The target was the delta subunit of the mitochondrial ATP synthase F1 complex from Dictyostelium discoideum. The site was a patch of beta strands and neighboring loops, where exposed hydrophobic side chains lay among polar and charged ones.

Target sequence: SDLLTFSLLSPHQTIYKDKKAQLVTLPGAKGIFGVAKNHVPRIAELKPGVIQINHENGDLEKFFISGGFAFVNPDASCYINTIEAVPIDQLDAEEVKNGLARYTQLYNDAQEENAKAVALIGLETYQQMAFACGVSA

The starting design, a 63-residue minibinder: SEEGEQIALRFLKHLLIIIAAENGEEVDVENMTLEETVEKAKEYPLEPSQKKAIDDAVKIANQ

Folding the sequences together gives this model.
């Protein structure tokens, strides 16, 4: 087959399992990169950003993710583990603004180093989510 | 590999923070090893996707 087999997981669900796709474009920590059937084997850390899937039937689908990792196997399979994954068209600008405000407050109120670090993770994620859904969400 | 292990460790620490928070707990992950992080995460009731994520992370740590 000329198709990549990929799986996309979040902590709450397997979004896709062994699904065929023409291409999956990932927000790598070292830059955006695409994975197709003949991609070399690779382990990649993912930063907050957008995953783009060119499905087998040609449909284009986008998810915002808050980070994760991917590994590309020699057998044309790709496993993508995310921390959070939300379809871009399901991002709610008001919910994103509320989350940003909440994590800003948690970050500002945190008194212990660990609590502040945890709050910062949420804050950075919502900042990138806001960029992803911008004024055009 | 060393790179794979570091990627796995950062991912698992982030996942553990989320799992713990969902169970009403805070966890200090700063100095945890990969093995300690995995064992701590398994103390919580894990969904199948979380179990798979942990297994995948361990796999890349060992590559």
């Amino acid at each position: 087959s000329d198709l990549l087999t990929f799986s996309l997981l979040s902590p709450h669900q397997t979004i896709y399992k062994d699904k065929k796709a023409q291409l999956v474009t990932l927000p790598g920590a070292k830059g955006i990169f695409g994975v197709a059937k003949n991609h070399v084997p690779r382990i990649a850390e993912l930063k907050p950003g957008v995953i783009q899937i060119n499905h087998e039937n040609g449909d284009l689908e986008k998810f915002f993710i808050s980070g994760g990792f991917a590994f590309v196997n020699p057998d044309a399979s790709c496993y993508i583990n995310t921390i959070e994954a939300v379809p871009i068209d399901q991002l709610d600008a008001e919910e994103v603004k509320n989350g940003l405000a909440r994590y800003t407050q948690l970050y500002n109120d945190a008194q212990e180093e660990n609590a502040k670090a945890v709050a910062l993770i949420g804050l950075e994620t919502y900042q990138q989510m806001a960029f992803a859904c911008g004024v055009s969400a | 590999s060393e790179e794979g292990e570091q990627i796995a460790l950062r991912f698992l620490k982030h996942l553990l923070i989320i799992i713990a928070a969902e169970n009403g707990e805070e966890v200090d992950v700063e100095n945890m090893t990969l093995e300690e992080t995995v064992e701590k995460a398994k103390e919580y009731p894990l969904e199948p996707s979380q179990k798979k994520a942990i297994d995948d992370a361990v796999k890349i740590a060992n590559q």

The binder met the site mainly through its first and third helices. On helix 1, F11 lay against target G68, F69, N81 and I83, while E3 and R10 formed salt bridges with target K30 and E45. Helix 3 stretched from the target's P11 loop to its I43 and F71.

All structures and effects here were computed, by comparing predicted interfaces, and none was measured. Each mutant was made from and judged against the parent sequence, meaning the best design up to that point. Mutations always refer to the binder.

## Mutant 1: S49T/A57W/Q63Y

Against the parent sequence, S49T/A57W/Q63Y was predicted to bind far worse. Binder S49, on helix 3, had hydrogen-bonded to the backbone of target S10, P11 and Q13, while A57 touched target F69 and Q63 touched target I43. The mutant could not be placed reliably on the target. All three replacements added bulk, so crowding was plausible, but none could be singled out.

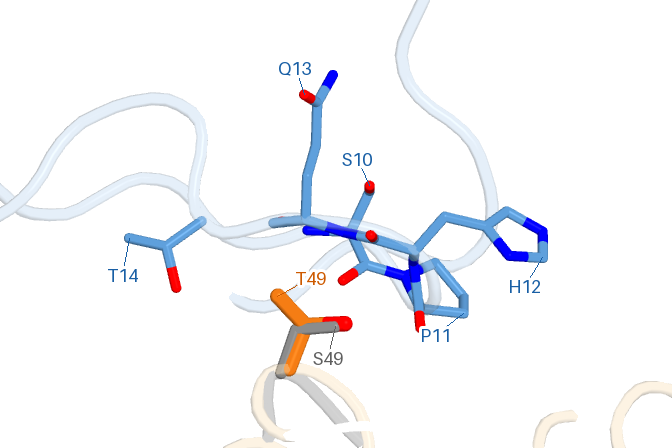
S49T laid onto the parent's pose near target S10, P11 and Q13, with the old side chain gray, the new one orange and target residues blue. Only one of the repeated predictions is pictured each time, with dashes for its possible hydrogen bonds; only those that persist from model to model count as bonds in the text.

## Mutant 2: F11R/E47G/S49E

For F11R/E47G/S49E, predicted affinity fell steeply, and no dependable binding mode emerged. Charged side chains replaced both the binder's well-packed F11 ring and its small, hydrogen-bonding S49, and either swap could have been costly. Binder E47, in a loop, had only grazed target P11 and H12.

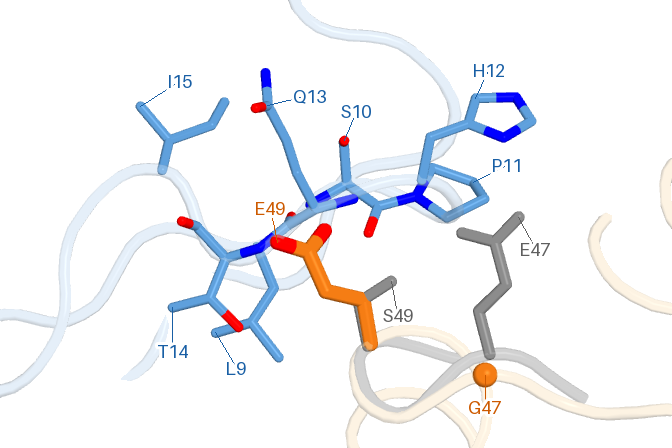
S49E and E47G overlaid on the parent's pose, beside target L9 through I15.

## Mutant 3: E22R

E22R was predicted to destabilize binding. The glutamate, on helix 1, had made a hydrogen bond with target H12. Arginine is longer, oppositely charged and unable to accept a hydrogen bond as a carboxylate does. That may explain the loss, although the mutant's position on the target was uncertain.

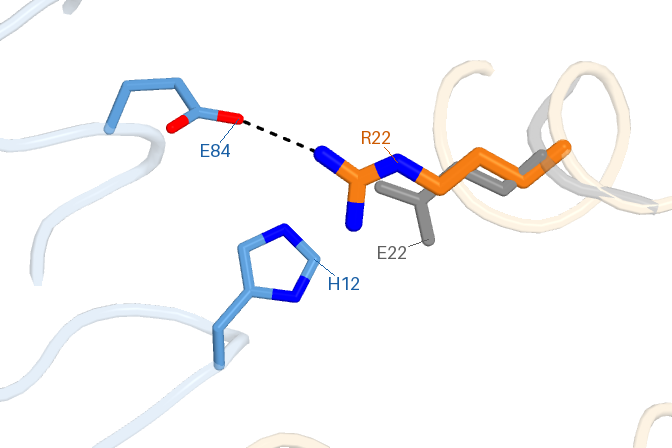
E22R with target H12 and E84.

## Mutant 4: L15F

Compared with the parent sequence, L15F came out worse in predicted binding. This helix 1 leucine had rested on target P11. Phenylalanine kept the position hydrophobic, but the complex was no longer modelled with confidence, suggesting that a larger, rigid ring suited the space less well.

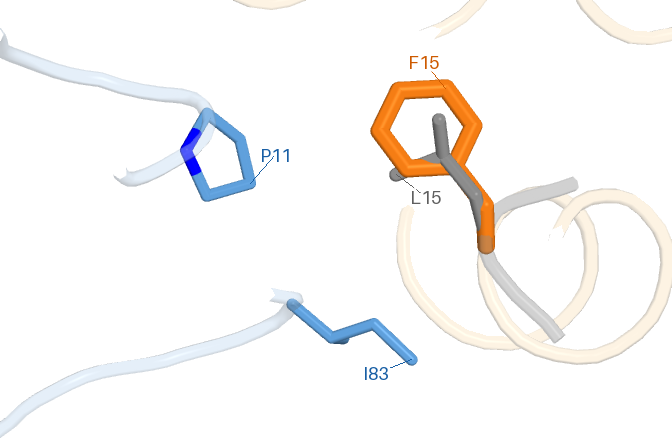
L15F with target P11 and I83.

## Mutant 5: R10A/H14Y/D56F

Computed affinity declined sharply for R10A/H14Y/D56F. Alanine could not keep binder R10's salt bridge to target E45, nor phenylalanine binder D56's hydrogen bond to target N81. Binder H14 had leaned on target I83 and I121. With no trustworthy structure for the mutant, the damage could not be apportioned.

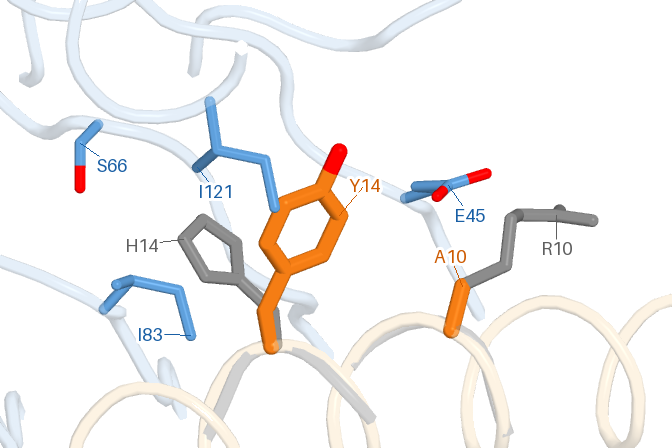
H14Y and R10A overlaid on the parent's pose, with target E45, S66, I83 and I121.

## Mutant 6: S49V

The change S49V was destabilizing for modelled binding and left the binder's placement unclear. Valine has no hydroxyl to offer the backbone of the target's P11 loop, and it is branched and wider than serine. This single mutation showed that position 49 mattered in itself, probably through hydrogen bonding, small size or both.

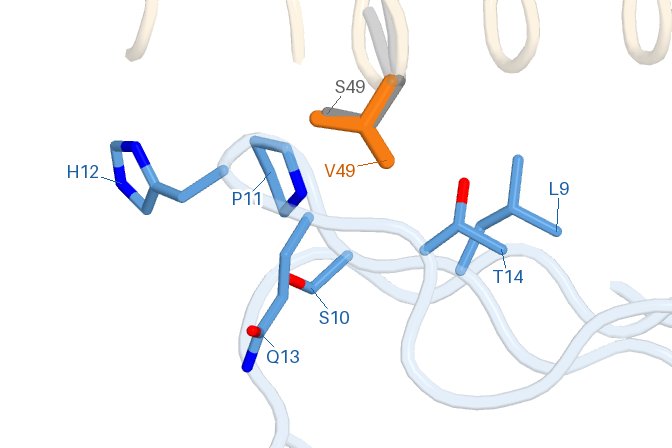
S49V overlaid on the parent's pose, beside target L9 through T14.

## Mutant 7: F11R/E30V/E47Q

Relative to the parent sequence, F11R/E30V/E47Q was expected to bind far worse, and it found no convincing position on the target. E30V removed a negative charge near target E113, and E47Q altered a marginal contact. Arginine in place of the binder's F11 was the likeliest culprit, since burying a charge is expensive, but as in mutant 2 it was not tested alone.

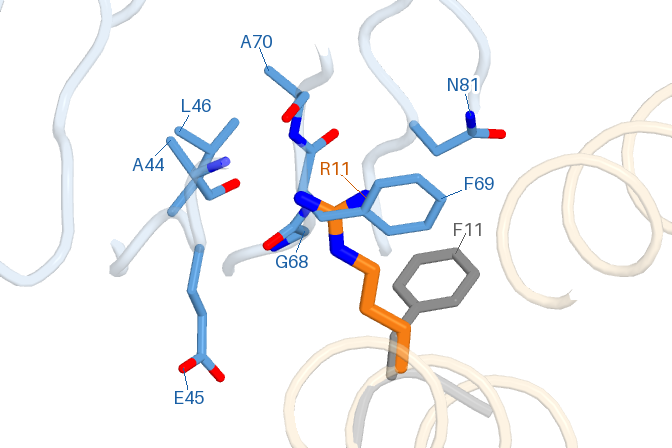
F11R overlaid on the parent's pose, with target E45, G68, F69 and N81.

## Mutant 8: S49K

For S49K, predicted affinity dropped a long way. Lysine can donate hydrogen bonds, but its amine sits at the end of a long chain and probably could not stand in for a short serine tucked against the target backbone. The model gave no reliable picture of the new contacts.

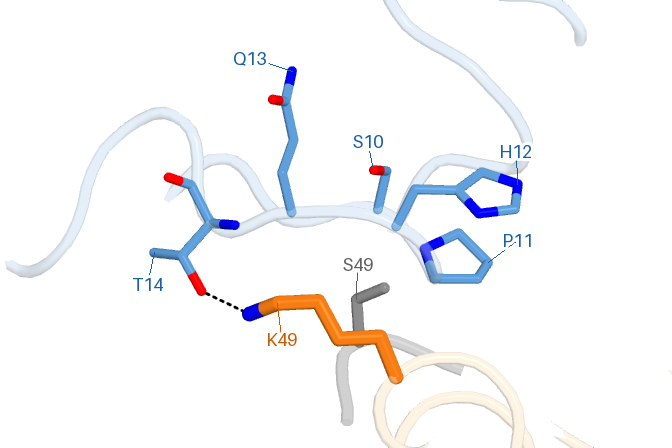
S49K beside target S10 through T14.

## Mutant 9: R10Q/I17L/E30K

R10Q/I17L/E30K was computed to be strongly destabilizing for binding. Glutamine removed the charge that had paired with target E45, and I17L reshaped a side chain that had touched target V118. E30K might have turned repulsion from target E113 into attraction, but there was no well-defined complex in which to check.

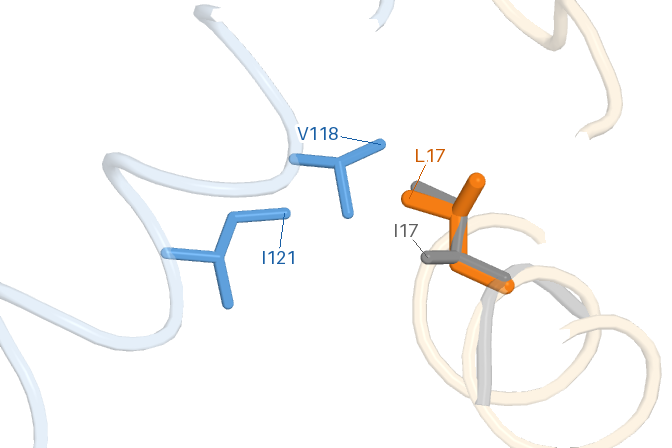
I17L overlaid on the parent's pose, with target V118 and I121.

## Mutant 10: D28E/K52R/D56N

Against the parent sequence, still the starting design, D28E/K52R/D56N was predicted to be far worse. Binder D28 had touched target N114, K52 had lain on target L9, and D56 had met target F69 and N81. Each swap looked conservative, yet together they left no credible binding mode, for reasons the contacts did not settle.

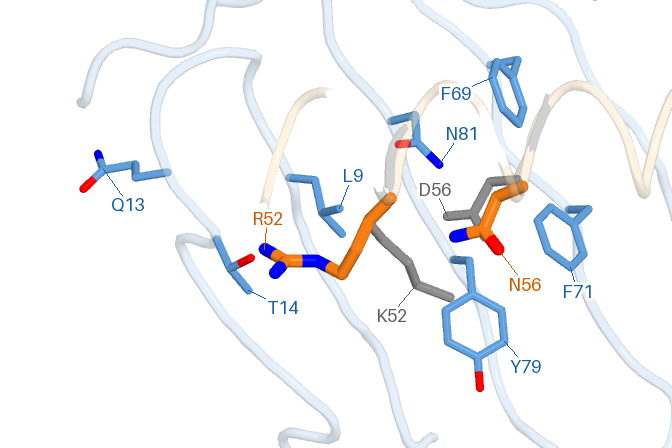
D56N and K52R overlaid on the parent's pose, with target L9, F69, F71, Y79 and N81.

## Mutant 11: A53M

For A53M, predicted affinity improved greatly. The alanine, on helix 3, had scarcely reached target N81, whereas methionine nestled against target L9, S10, P11 and N81. Its flexible, nonpolar chain apparently filled space that alanine had left empty.

Elsewhere, binder F11 gained contact with target T82, and binder K59 hydrogen-bonded to target N73. Binder H14, I17 and V27 lost their respective contacts with target I121, V118 and N114, suggesting that this outlying patch was dispensable. A53M was carried forward in the new parent sequence.

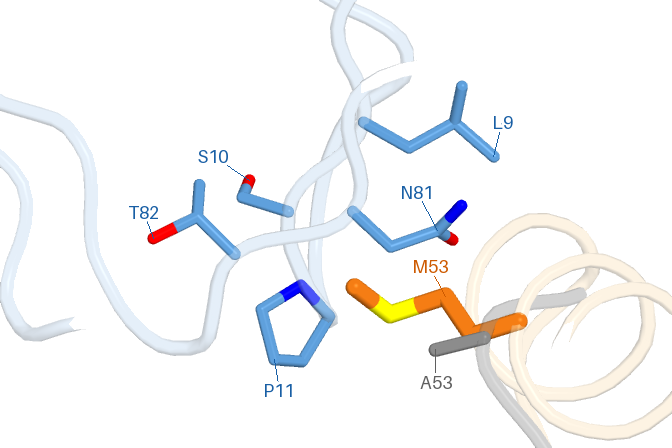
A53M with target L9, S10, P11, N81 and T82.

## Mutant 12: D56N

D56N, now on its own, was predicted to destabilize binding severely. The aspartate had sat against target F69 and F71 while hydrogen-bonding to target N81. Asparagine is nearly the same size, so the loss of charge or the exchange of an acceptor oxygen for a donor group was the likely cause. The mutant complex was too uncertain to confirm either.

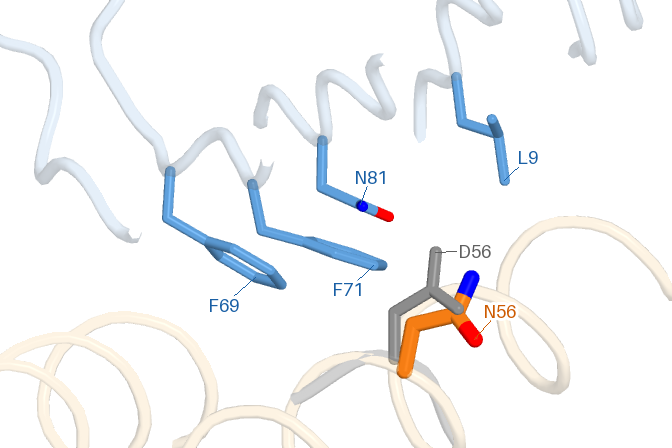
D56N overlaid on the parent's pose, with target L9, F69, F71 and N81.

## Mutant 13: R10E/I18P/K59Y

Next to the parent sequence, R10E/I18P/K59Y was far worse in computed binding and had no settled placement. R10E put a negative charge opposite target E45. I18P replaced a residue touching target I83 with proline, which tends to break helices. K59Y removed the lysine that had reached target F71 and N73. Any of these could have contributed.

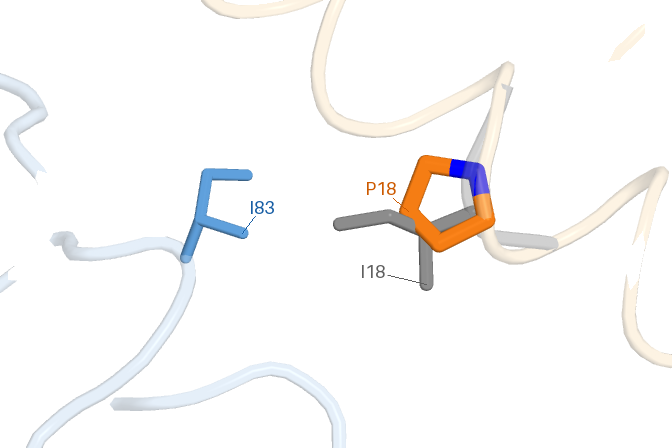
I18P overlaid on the parent's pose, with target I83.

## Mutant 14: F11Y/S49D/K52F

Modelled affinity declined heavily for F11Y/S49D/K52F, and its contacts could not be resolved. Tyrosine added a hydroxyl to the binder's closely packed F11, aspartate brought a charge to the position facing the backbone of target S10 and P11, and phenylalanine replaced the lysine on target L9. The result fitted the earlier sensitivity of binder position 49 without isolating it.

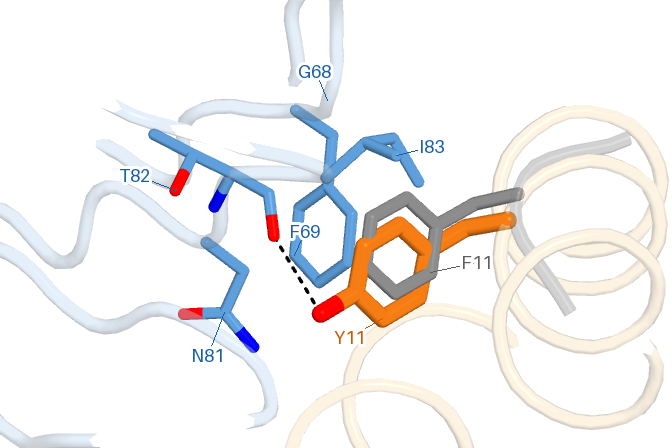
F11Y with target G68, F69, N81, T82 and I83.

## Mutant 15: H14R/I18L/K52E

H14R/I18L/K52E was predicted to stabilize binding. Binder R14 kept the histidine's contact with target I83 and added a hydrogen bond to the backbone of target S66. Binder L18 rested on target P11, where isoleucine had touched target I83. Binder E52 still lay along target L9 but now also formed a salt bridge with target K17.

Long charged side chains can pack with their stems and make polar contacts with their tips, which may explain the gain. No mutation could take the credit alone, and all three joined A53M in the parent sequence.

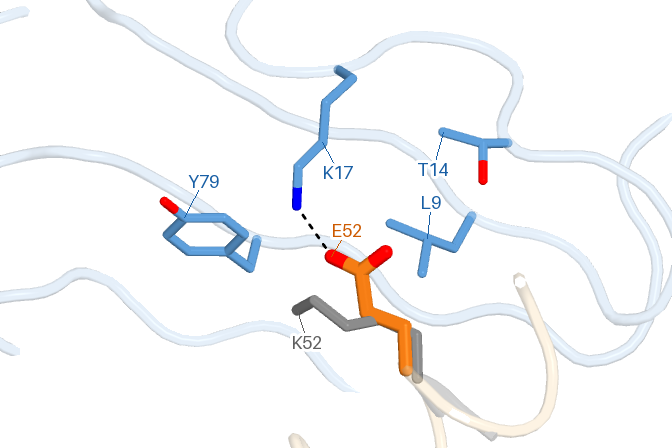
K52E with target L9, T14, K17 and Y79.

## Mutant 16: E22D/K51I/I60V

Against the updated parent sequence, E22D/K51I/I60V was about equivalent in predicted binding and was not kept. Binder V60 touched target I43, F69 and F71 just as isoleucine had, and position 51 made no lasting contact with either side chain. The shorter D22 lost the hydrogen bond to target H12, hinting that E22R had suffered from arginine's charge or bulk more than from losing that bond.

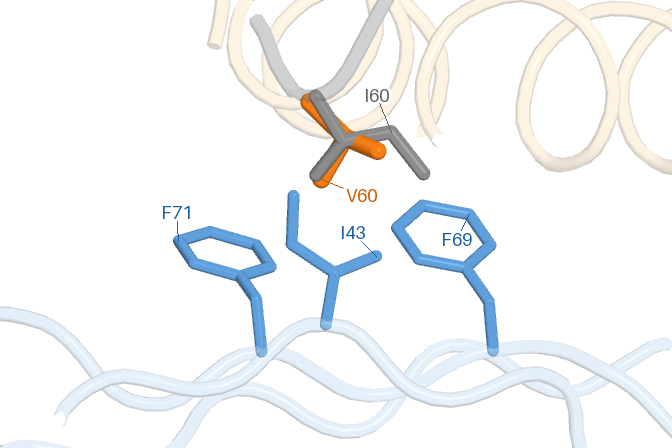
I60V with target I43, F69 and F71.

## Mutant 17: E3D

For E3D, predicted affinity held roughly steady, and the parent sequence stayed in place. The shorter aspartate gave up the salt bridge to target K30 and found no other consistent partner. That pairing, near the start of helix 1, seemed to contribute little, as is common for salt bridges at an interface's edge.

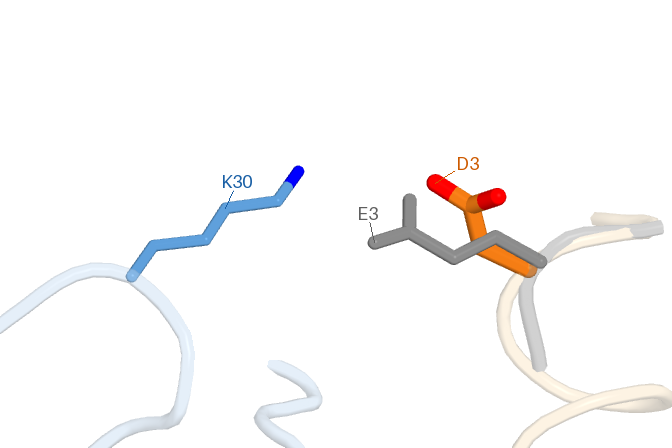
E3D with target K30.

## Mutant 18: L15W/E22Q/E52R

The combination L15W/E22Q/E52R was highly destabilizing for predicted binding. Binder R52 touched target L9 and Y79 but placed a positive charge near target K17, where the salt bridge had been. Binder Q22 lost hold of target H12, while W15 stayed on target P11.

Binder L18 and M53 also came away from target P11 and T82, respectively, although R14 reached target I121. Charge repulsion and crowding by tryptophan were both plausible causes.

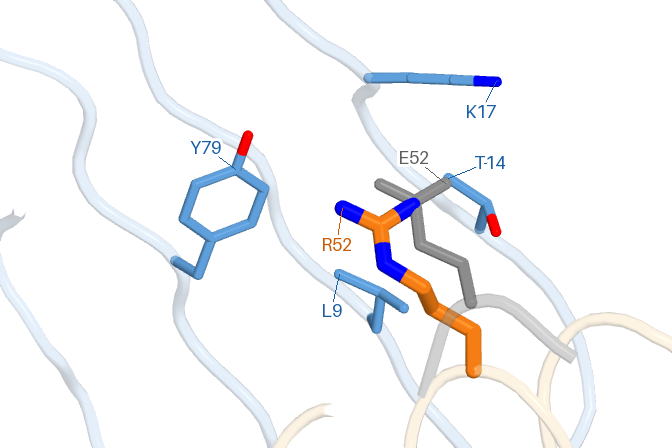
E52R with target L9, T14, K17 and Y79.

## Mutant 19: E3K/L15V/A57V

Compared with the parent sequence, E3K/L15V/A57V was predicted to bind far worse. Binder K3 made no salt bridge with target K30, though E3D had lost that contact at no evident cost. Binder V15 and V57 still touched target P11 and F69, respectively.

Other contacts shifted. Binder S49 and Q50 lost hydrogen bonds to the backbone of target S10 and P11, respectively, and E52 left target L9, while I7 gained target I43 and Q63 gained target F71. The branched valines may have changed how the helices sat on the site.

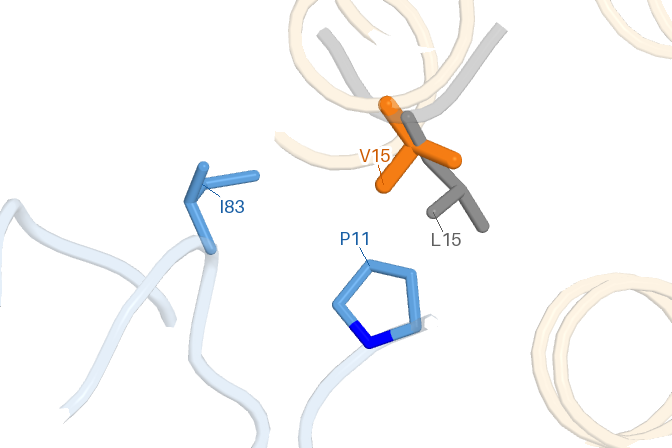
L15V with target P11 and I83.

## The final design

The best design was mutant 15, which carried H14R/I18L/K52E/A53M relative to the start. It was predicted to bind far better than the starting design, with a confidently modelled interface.

Final sequence: SEEGEQIALRFLKRLLILIAAENGEEVDVENMTLEETVEKAKEYPLEPSQKEMIDDAVKIANQ

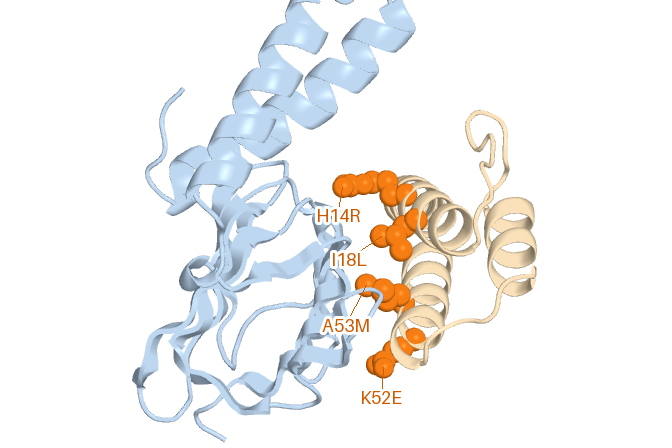
The final complex, with the target pale blue, the binder pale orange and the side chains changed by H14R/I18L/K52E/A53M as orange spheres.

## What this target wants from a binder

The predictions favored a hydrophobic center, with binder F11 against the target's G68, F69 and N81 to I83, and a long, flexible M53 between the target's P11 loop and N81. Around it, the favored design had leucines at 15 and 18 on target P11 and an aliphatic residue at 60 on target I43, F69 and F71.

The clearest polar preferences were serine at binder position 49, bonded to the target backbone, and aspartate at 56, bonded to target N81. An acidic residue at 22 also suited target H12. Binder R10 facing target E45, R14 facing target S66 and E52 facing target K17 were supported only by combined mutations, while the salt bridge from binder E3 appeared optional.

The predictions argued against larger side chains at binder position 49, aromatic bulk at 15, arginine at 22 and even the closely matched asparagine at 56. Less directly, they discouraged a charge at 11, loss of the positive charge at 10, and a positive residue at 52 beside target K17.